# Designing an antibody Fv against EHMT1

The target is histone-lysine N-methyltransferase EHMT1 from Portunus trituberculatus, possibly one domain of it: MESSHPGNADELTGAMMKEKVTEELIIAVREGDEACMMLALTKDARPEVTVSNNAGKSECLVCIAATEGHDHLLPHLLQAGLSIEGGGTTDRTPLMLAAEKGHTLTVKALLTLGANSLKTDSGGKTVVVVTLVSRGYYR

The starting Fv, with its heavy chain (HC) and light chain (LC) each numbered sequentially, is: VH: QVQLQQPGAELVKPGASVKLSCKASGYISEASFDHWVKQRPGHGLEWIGEINAYRGITNYNEKIQKKATLTADKSSSTAFMQLSSLTSEDSAVYYCARTDIGNGIDVWGAGTTVTVSS VL: DILLTQSPAILSVSPGERVSFSCRASQSVNKNLHWYQQRTNGSPRLLIKYATTLDSGIPSRFSGSGSGTDFTLSINSVESEDIANYYCQQSDKGPLTFGSGTKLEIK

Folding the sequences together gives this model.
């Protein structure tokens, strides 16, 4: 059999490569590795990917960056089309996640980039305490 | 390119106040923070605080104990730091500097030398 | 406050040698650690941001590594223009703090 039908092999190889670089993107975001994140995006990784959390909900990359305290990634993720308010099936915003983890300077970055401090989770809890902390620094 | 302009020197008496200016030229972003950094002769760098004029966000080094008050005037692209109740410990070079979210502090003024002397 | 300890206080090397600057944080700052150069009578100049990323216009002989609590700035072939004080600074938690500095001297 001649390998002169590269169309299907090229499409499958491209799809496999895209999924591989999307996994690299997820890892780079968890680790706070800006260079690896930008490289994965250049290689056509899917920035809209979501990842399951321990509660069985899905979270976007902005949520992961906020949970891990990687404020330097936020402008790039927004430029890639992601929402500052997060995504996936989770009811927690990136601002709530950063505040819960005590990432004070990530909270500052989210507020500066326009995150809504008045949003509530499904239990009706707001980030009012986080807003006071970010304005007062270590309240 | 953004540049930050500071006056070169201020001579002040103990117990007085001084208001230091930092005028920006070039693009101003809603994500920009203006920082103030103190350096006494022969010493390292001490962060005083930061201000984002667009969001009304200020953060201070709590060890300063309200020695400094940061303000900004968006229309003139000028940040200010007022130092009050000056003592000899306040004699230093004071830098203004700028960063955007996702960056280090990449733009620095030349510094203002404050000398507190009777 | 996060204490950044730089050691040694003074590094003396010959031109062309490799030199490394150490910065240790009192608690993890993830990769939120930046390096600055300050020449005599000059303002600080950003060299490395977020532990490993060269700032625009910085020569490729500079590099940064580390995460968490242990960080290194390296110059792979020291030049006379590199005589300066070098400071690390963390941005992970407020207040922002600077290390004590390391002075580079050329023999």
């Amino acid at each position: 059999m001649e390998s002169s039908h590269p169309g299907n092999a090229d499409e499958l190889t491209g799809a496999m490569m895209k999924e591989k670089v999307t996994e690299e993107l997820i890892i780079a975001v968890r680790e706070g590795d800006e260079a690896c994140m930008m490289l994965a995006l250049t290689k056509d990784a899917r920035p809209e990917v979501t990842v399951s959390n321990n509660a069985g909900k899905s979270e976007c990359l902005v949520c992961i960056a906020a949970t891990e305290g990687h404020d330097h990634l936020l402008p790039h993720l927004l430029q890639a089309g992601l929402s500052i308010e997060g995504g996936g099936t989770t009811d927690r915003t990136p601002l709530m996640l950063a505040a819960e983890k005590g990432h004070t300077l990530t909270v500052k970055a989210l507020l500066t980039l326009g995150a809504n401090s008045l949003k509530t989770d499904s239990g009706g809890k707001t980030v009012v305490v986080v807003t006071l902390v970010s304005r007062g620094y270590y309240r | 390119q953004v540049q930050l302009q500071q006056p070169g020197a201020e001579l002040v008496k103990p117990g007085a106040s001084v208001k230091l200016s930092c005028k920006a030229s070039g693009y101003i972003s809603e994500a920009s923070f203006d920082h103030w950094v103190k350096q006494r002769p022969g010493h390292g760098l001490e962060w005083i605080g930061e201000i984002n004029a667009y969001r009304g966000i200020t953060n201070y080094n709590e060890k300063i104990q309200k020695k400094a008050t940061l303000t900004a005037d968006k229309s003139s692209s000028t940040a200010f730091m007022q130092l009050s109740s000056l003592t000899s410990e306040d004699s230093a070079v004071y830098y203004c500097a700028r960063t955007d979210i996702g960056n280090g502090i990449d733009v620095w003024g030349a510094g203002t030398t404050v000398t507190v002397s009777s | 406050d996060i204490l950044l300890t730089q050691s040694p206080a003074i590094l003396s090397v010959s031109p062309g040698e490799r030199v490394s600057f150490s910065c240790r944080a009192s608690q993890s700052v993830n990769k939120n650690l930046h390096w600055y150069q300050q020449r005599t009578n000059g303002s600080p100049r950003l060299l490395i941001k977020y532990a490993t990323t060269l700032d625009s216009g910085i020569p490729s002989r500079f590099s940064g590594s580390g995460s968490g609590t242990d960080f290194t700035l390296s110059i792979n072939s020291v030049e006379s223009e590199d005589i300066a004080n070098y400071y690390c600074q963390q941005s992970d938690k407020g207040p922002l703090t600077f290390g004590s500095g390391t002075k580079l001297e050329i023999k």

Every effect reported here rests on how a computer model rates the interface, and the structures too are predicted rather than measured.

## Around target E31, H72 and T112

The first variant combines LC K31R and LC Y50W and is predicted to impair binding. In the starting design, LC K31 in CDR-L1 only grazes target E31, while LC Y50 in CDR-L2 rests against target H72. The variant cannot be placed reliably on the target. Arginine keeps the charge and tryptophan enlarges the ring, but their effects cannot be separated here. The starting design remains the running best.

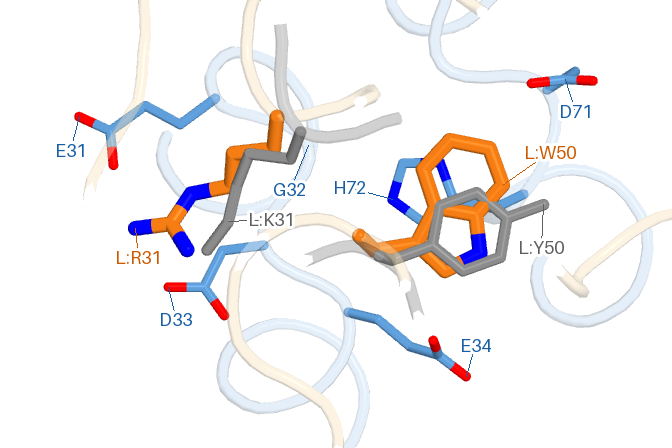
LC Y50W and K31R near target E31, D71 and H72, with old side chains in gray, new ones in orange and target residues in blue. Only one of the repeated predictions is pictured each time, with dashes for its possible hydrogen bonds; the text follows the consensus of the predictions, so the two can differ.

HC N59K with LC G94R is predicted to impair binding greatly. HC N59 in CDR-H2 originally packs against target Y137, and LC G94 in CDR-L3 lies at the edge of target L105. The model finds no dependable arrangement for the new complex. Two added positive charges near target K108 could be repulsive, although either mutation might be responsible. Neither is kept.

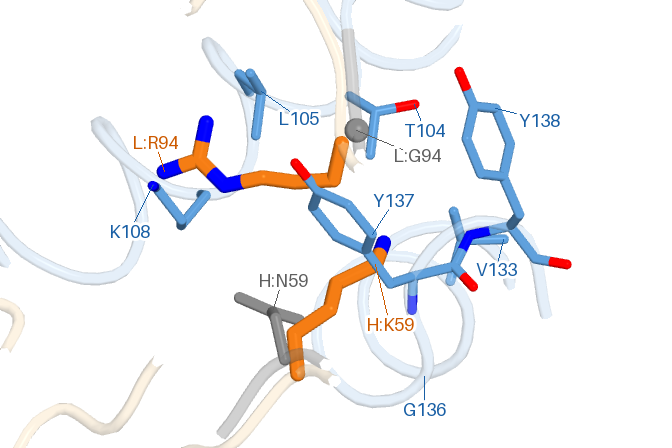
HC N59K and LC G94R, laid onto the earlier pose, near target L105, K108 and Y137.

On its own, HC G102L is predicted to impair binding. This CDR-H3 glycine makes only glancing contact with target H72, and with leucine the pose becomes uncertain. A light contact need not mean spare room: the loop may depend on glycine's small size or backbone freedom. The glycine stays.

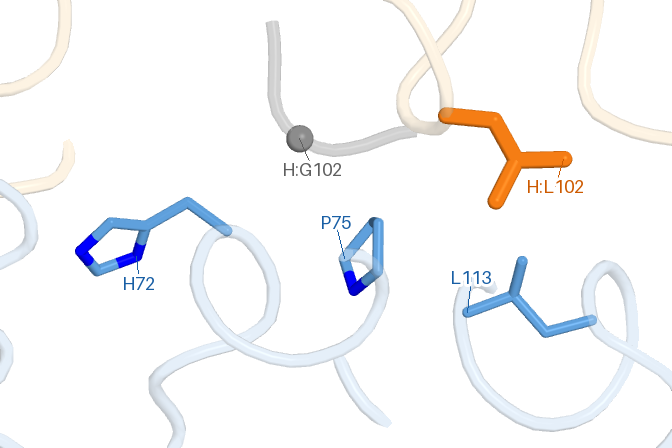
HC G102L, laid onto the earlier pose, beside target H72, P75 and L113.

Together, HC R55P and HC I101F are predicted to impair binding severely. HC R55 in CDR-H2 lies against target T112 and hydrogen bonds to its backbone. HC I101 in CDR-H3 sits on a largely nonpolar helical patch formed by target P75, A109, T112 and L113. Proline cannot donate that hydrogen bond, and phenylalanine may be too large for the patch. Either could explain why no trustworthy pose emerges, and both are dropped.

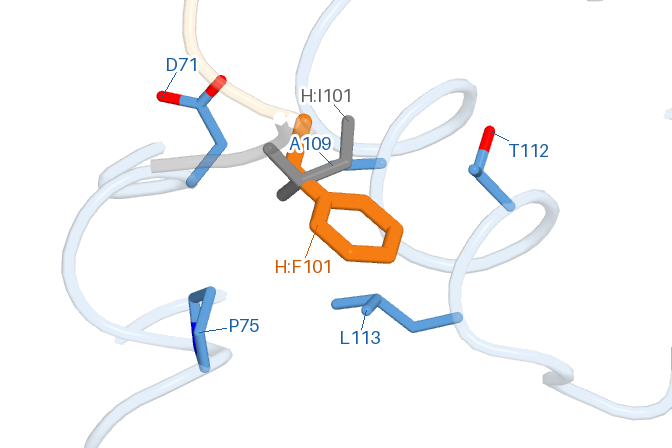
HC I101F, laid onto the earlier pose, among target P75, A109, T112 and L113.

HC N59I is predicted to leave binding essentially unchanged. The pose shifts, and the isoleucine packs against target K108 where the asparagine met target Y137. This looks like an even trade, suggesting that the Y137 contact is replaceable. The starting design is still the running best.

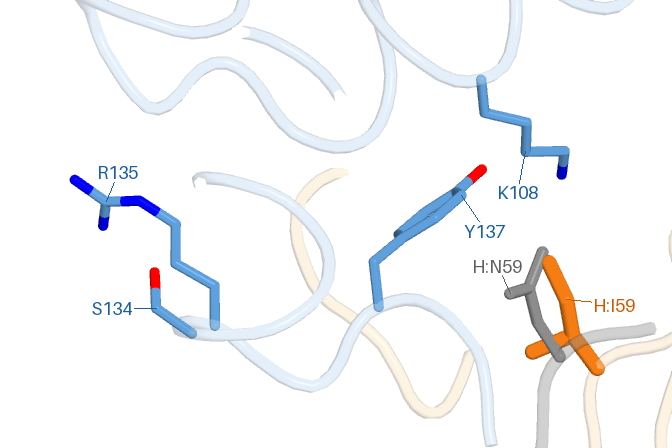
HC N59I near target K108 and Y137.

The pairing of HC E30D and LC K31Y is predicted to impair binding. Both original residues are peripheral, with HC E30 in CDR-H1 brushing target T112 and LC K31 brushing target E31. The variant has no well-defined pose, so its contacts offer no explanation. Removing a positive charge near the acidic target residues E31 and D33 may matter, but the shorter HC side chain could also contribute. Neither mutation is carried forward.

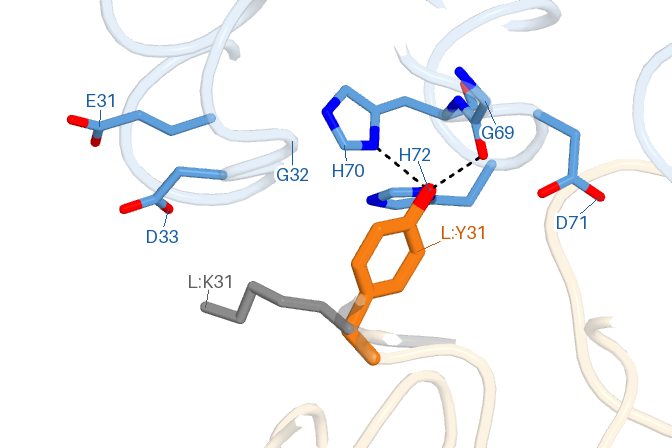
LC K31Y near target E31, G32 and D33.

HC G102D is predicted to impair binding, and it is discarded. The faint contact between the glycine and target H72 again gives way to an unreliable pose. Because a nonpolar and an acidic replacement both fare poorly, limited space or a need for glycine's flexibility is a likelier explanation than charge alone.

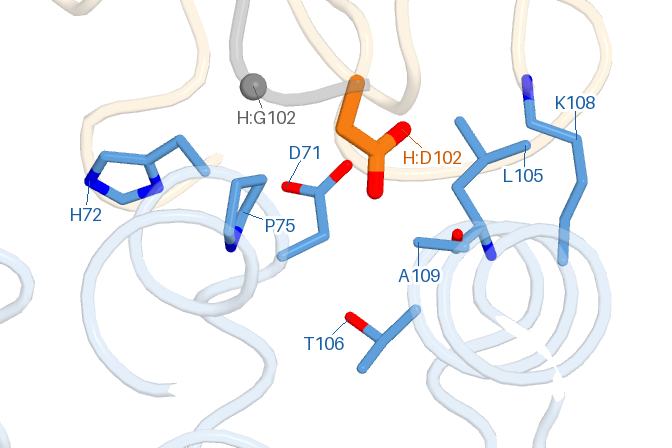
HC G102D, laid onto the earlier pose, near target D71, H72 and P75.

## The target helix from T104 to L113

HC F33W combined with LC K31R is predicted to improve binding. HC F33 in CDR-H1 packs against target K108 and T112. Tryptophan keeps the K108 contact and hydrogen bonds to T112, which phenylalanine, lacking a ring NH, cannot do. LC R31 lies against the target loop at G32 and hydrogen bonds to its backbone, where lysine had scarcely reached the neighboring E31.

Elsewhere, LC N32 gains a hydrogen bond to the target G69 backbone, the LC G94 backbone gains one to target T104, and LC L96 settles against target L105. The credit belongs to the pair, which enters the running best. Since K31R is acceptable here, LC Y50W becomes the likelier cause of the first variant's result.

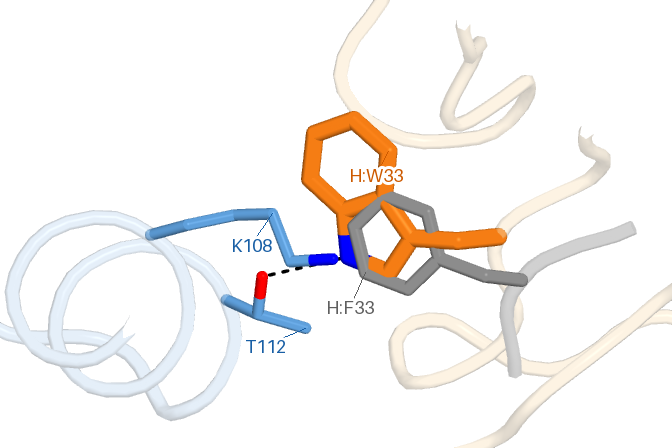
HC F33W beside target K108 and T112.

HC S29F with HC I101V is predicted to impair binding. Position 29 in CDR-H1 has no consistent target contact with either side chain. Valine at 101 still reaches target P75, A109, T112 and L113, but the hydrogen bond from the LC G94 backbone to target T104 disappears. The smaller valine may fill the patch less well, or the phenylalanine may disturb its own loop. The running best keeps serine and isoleucine.

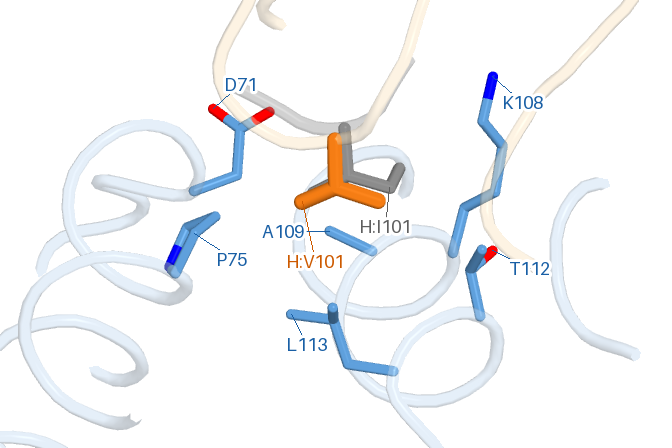
HC I101V against target P75, A109, T112 and L113.

The variant carrying HC T99W and LC L96M is predicted to improve binding greatly. The mutated residues' own contacts do not explain this. HC position 99 in CDR-H3 has no stable target contact before or after, and LC M96 in CDR-L3 touches target L105 more lightly than leucine did.

The gains appear elsewhere. LC R31 hydrogen bonds to the target E31 backbone and packs against target H70, and the backbone of LC D92 hydrogen bonds to that of target L105. Both mutations lie where the two antibody chains typically meet, so they may reposition the binding loops. Both join the running best.

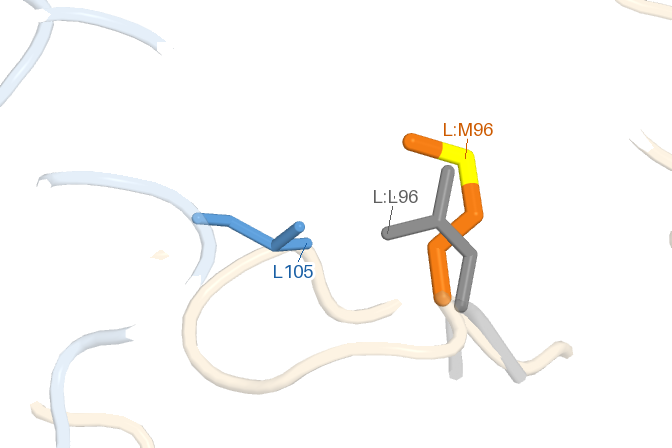
LC L96M next to target L105.

## The target loops at G69 and H103 and the surface around K108

LC N32K together with LC G94Y is predicted to impair binding. The lysine, in CDR-L1, preserves asparagine's hydrogen bond to the target G69 backbone and adds a salt bridge to target D71. The tyrosine packs against target T104 and L105, replacing glycine's backbone hydrogen bond to T104.

The pose shifts, however. HC I101 loses target L113, and LC N30 and R31 lose their hydrogen bonds to the backbones of target E68 and E31, respectively. The local gains apparently fail to pay for these losses, and the pair is set aside.

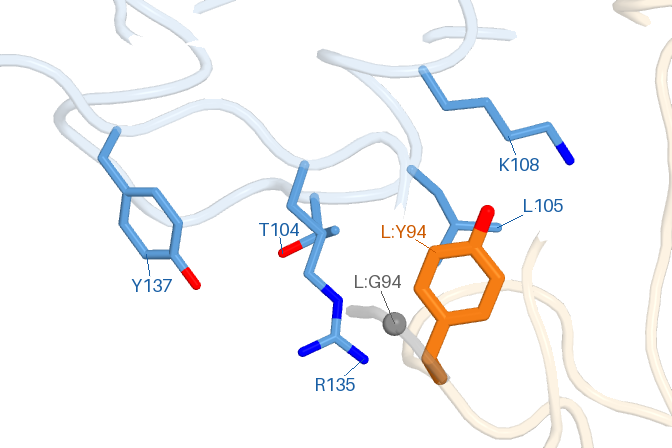
LC G94Y near target T104, L105 and R135.

HC E50T and HC N59F, made together, are predicted to impair binding sharply. In the running best, HC E50 in CDR-H2 packs against target K108 and forms a salt bridge with it, while HC N59 only skims target K108 and Y138. The variant adopts a different pose, with F59 against target E11, L12 and A15, and T50 just reaching L12. Losing the charge partner of K108 plausibly releases the Fv from its site, though the new ring may also favor the other surface. Neither mutation is retained.

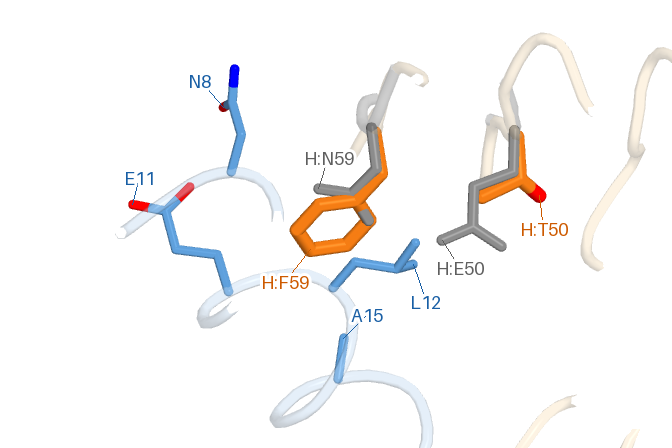
HC N59F and E50T near target E11, L12 and A15, with the old binder laid onto the new pose.

LC D92Y plus LC K93N in CDR-L3 is predicted to impair binding by a wide margin. LC D92 hydrogen bonds to target H103, and its backbone pairs with the backbones of target T104 and L105. Tyrosine bonds to and packs against H103 but loses that pairing. LC N93 hydrogen bonds to both the backbone and side chain of target T104, whereas lysine lay loosely along target G102 to L105.

CDR-L1 also suffers, as LC R31 loses its contacts with target E31 and H70, and LC N32 loses its bond to target G69. The changes in CDR-L3 may therefore unseat the neighboring loop. The running best is unchanged.

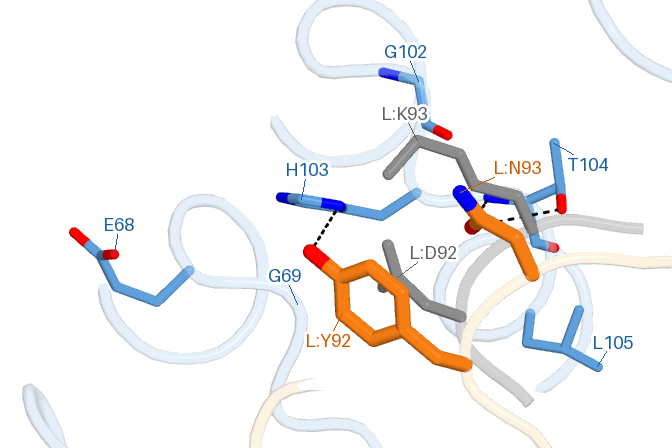
LC D92Y and K93N near target G69, H103 and T104.

Made alone, LC G94Y is predicted to improve binding. Tyrosine keeps the backbone hydrogen bond to target T104, adds another from its backbone to target R135, and packs against T104 and L105. The ring covers helical surface that glycine cannot, which seems to outweigh the loss of the bond between LC R31 and the target E31 backbone. This variant becomes the running best. It also differs from the earlier G94Y variant only at LC position 32, so N32K accounts for that setback despite its salt bridge.

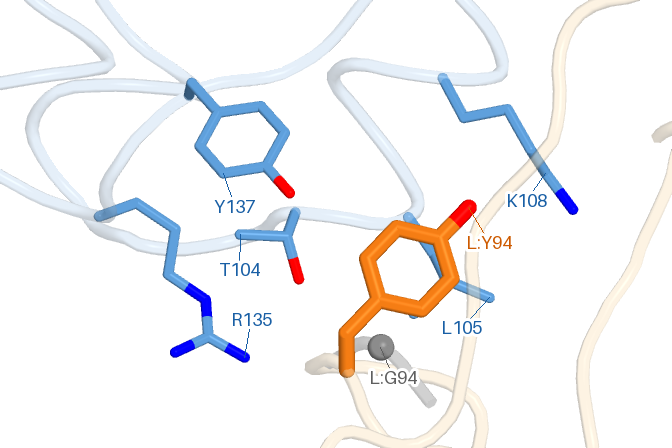
LC G94Y with target T104, L105 and R135.

HC E50Y is predicted to impair binding heavily and is not kept. Tyrosine cannot reproduce glutamate's salt bridge to target K108, and the model no longer settles on a credible pose. Its bulk may contribute, but the small threonine also belongs to a strongly disfavored variant. The missing negative charge is the simplest explanation for both.

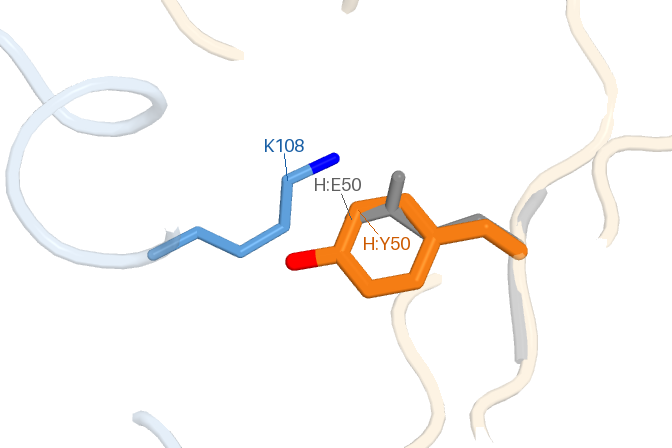
HC E50Y, laid onto the earlier pose, beside target K108.

LC D92E with LC Y94H is predicted to have little effect on binding. Glutamate keeps the hydrogen bond to target H103 and packs against it, but gives up the backbone pairing with target T104 and L105. Histidine retains the backbone bond to T104 and the packing on T104 and L105. It loses target R135 while adding a side-chain hydrogen bond to T104 and contact with target K108. Gains and losses appear to balance, so the running best keeps D92 and Y94.

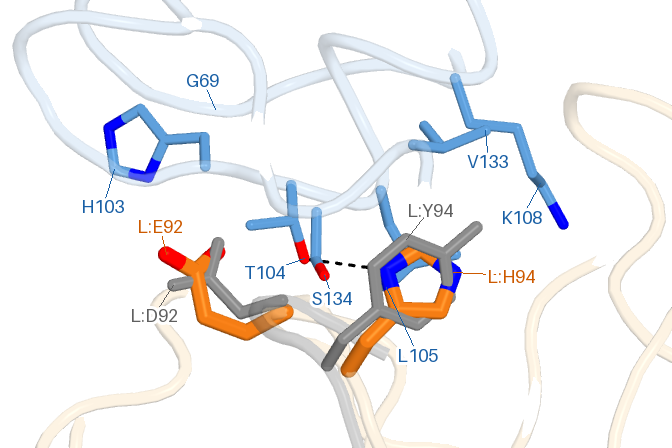
LC Y94H and D92E near target H103, T104, L105 and K108.

## The whole interface

The best design overall carries HC F33W and T99W with LC K31R, G94Y and L96M. It has a confidently modelled interface and is predicted to bind far better than the starting Fv.

Its sequence is: VH: QVQLQQPGAELVKPGASVKLSCKASGYISEASWDHWVKQRPGHGLEWIGEINAYRGITNYNEKIQKKATLTADKSSSTAFMQLSSLTSEDSAVYYCARWDIGNGIDVWGAGTTVTVSS VL: DILLTQSPAILSVSPGERVSFSCRASQSVNRNLHWYQQRTNGSPRLLIKYATTLDSGIPSRFSGSGSGTDFTLSINSVESEDIANYYCQQSDKYPMTFGSGTKLEIK

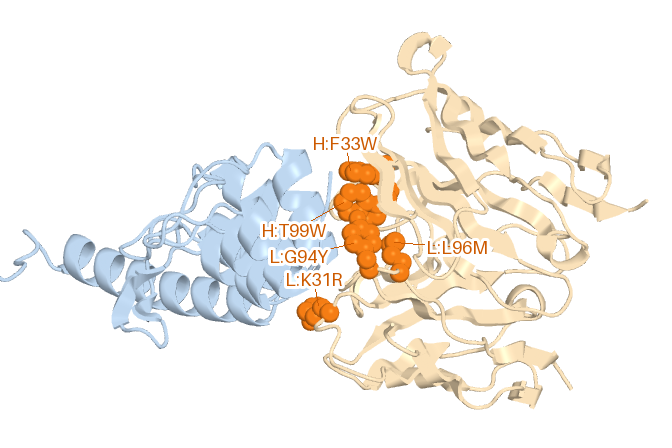
The final complex, with the target in pale blue, the binder in pale orange and the side chains that differ from the start as orange spheres.

The predictions favor a binder centered on the target helix from T104 to L113. Target K108 calls for an acidic partner at HC 50, flanked by the rings of HC W33 and HC W99, both of which pack against it in the final model. HC W33 also hydrogen bonds to target T112, and HC R55 bonds to the backbones of target L111 and T112. Isoleucine at HC 101 suits the patch of target P75, A109, T112 and L113, with glycine preferred at HC 102.

On the light chain, the predictions favor a ring at LC 94 over target T104 and L105, with LC M96 also against L105. An acidic residue at LC 92 hydrogen bonds to target H103, while LC K93 rests on target G102. LC N30, R31 and N32 supply hydrogen bonds to the backbones of target E68, G32 and G69, respectively, and LC Y50 meets target D71 and H72.

The clearest things to avoid, by these predictions, are removing the acid at HC 50, adding a side chain at HC 102 and placing lysine at LC 32. More generally, a new contact is a poor bargain when it comes with the loss of several that hold the Fv in place.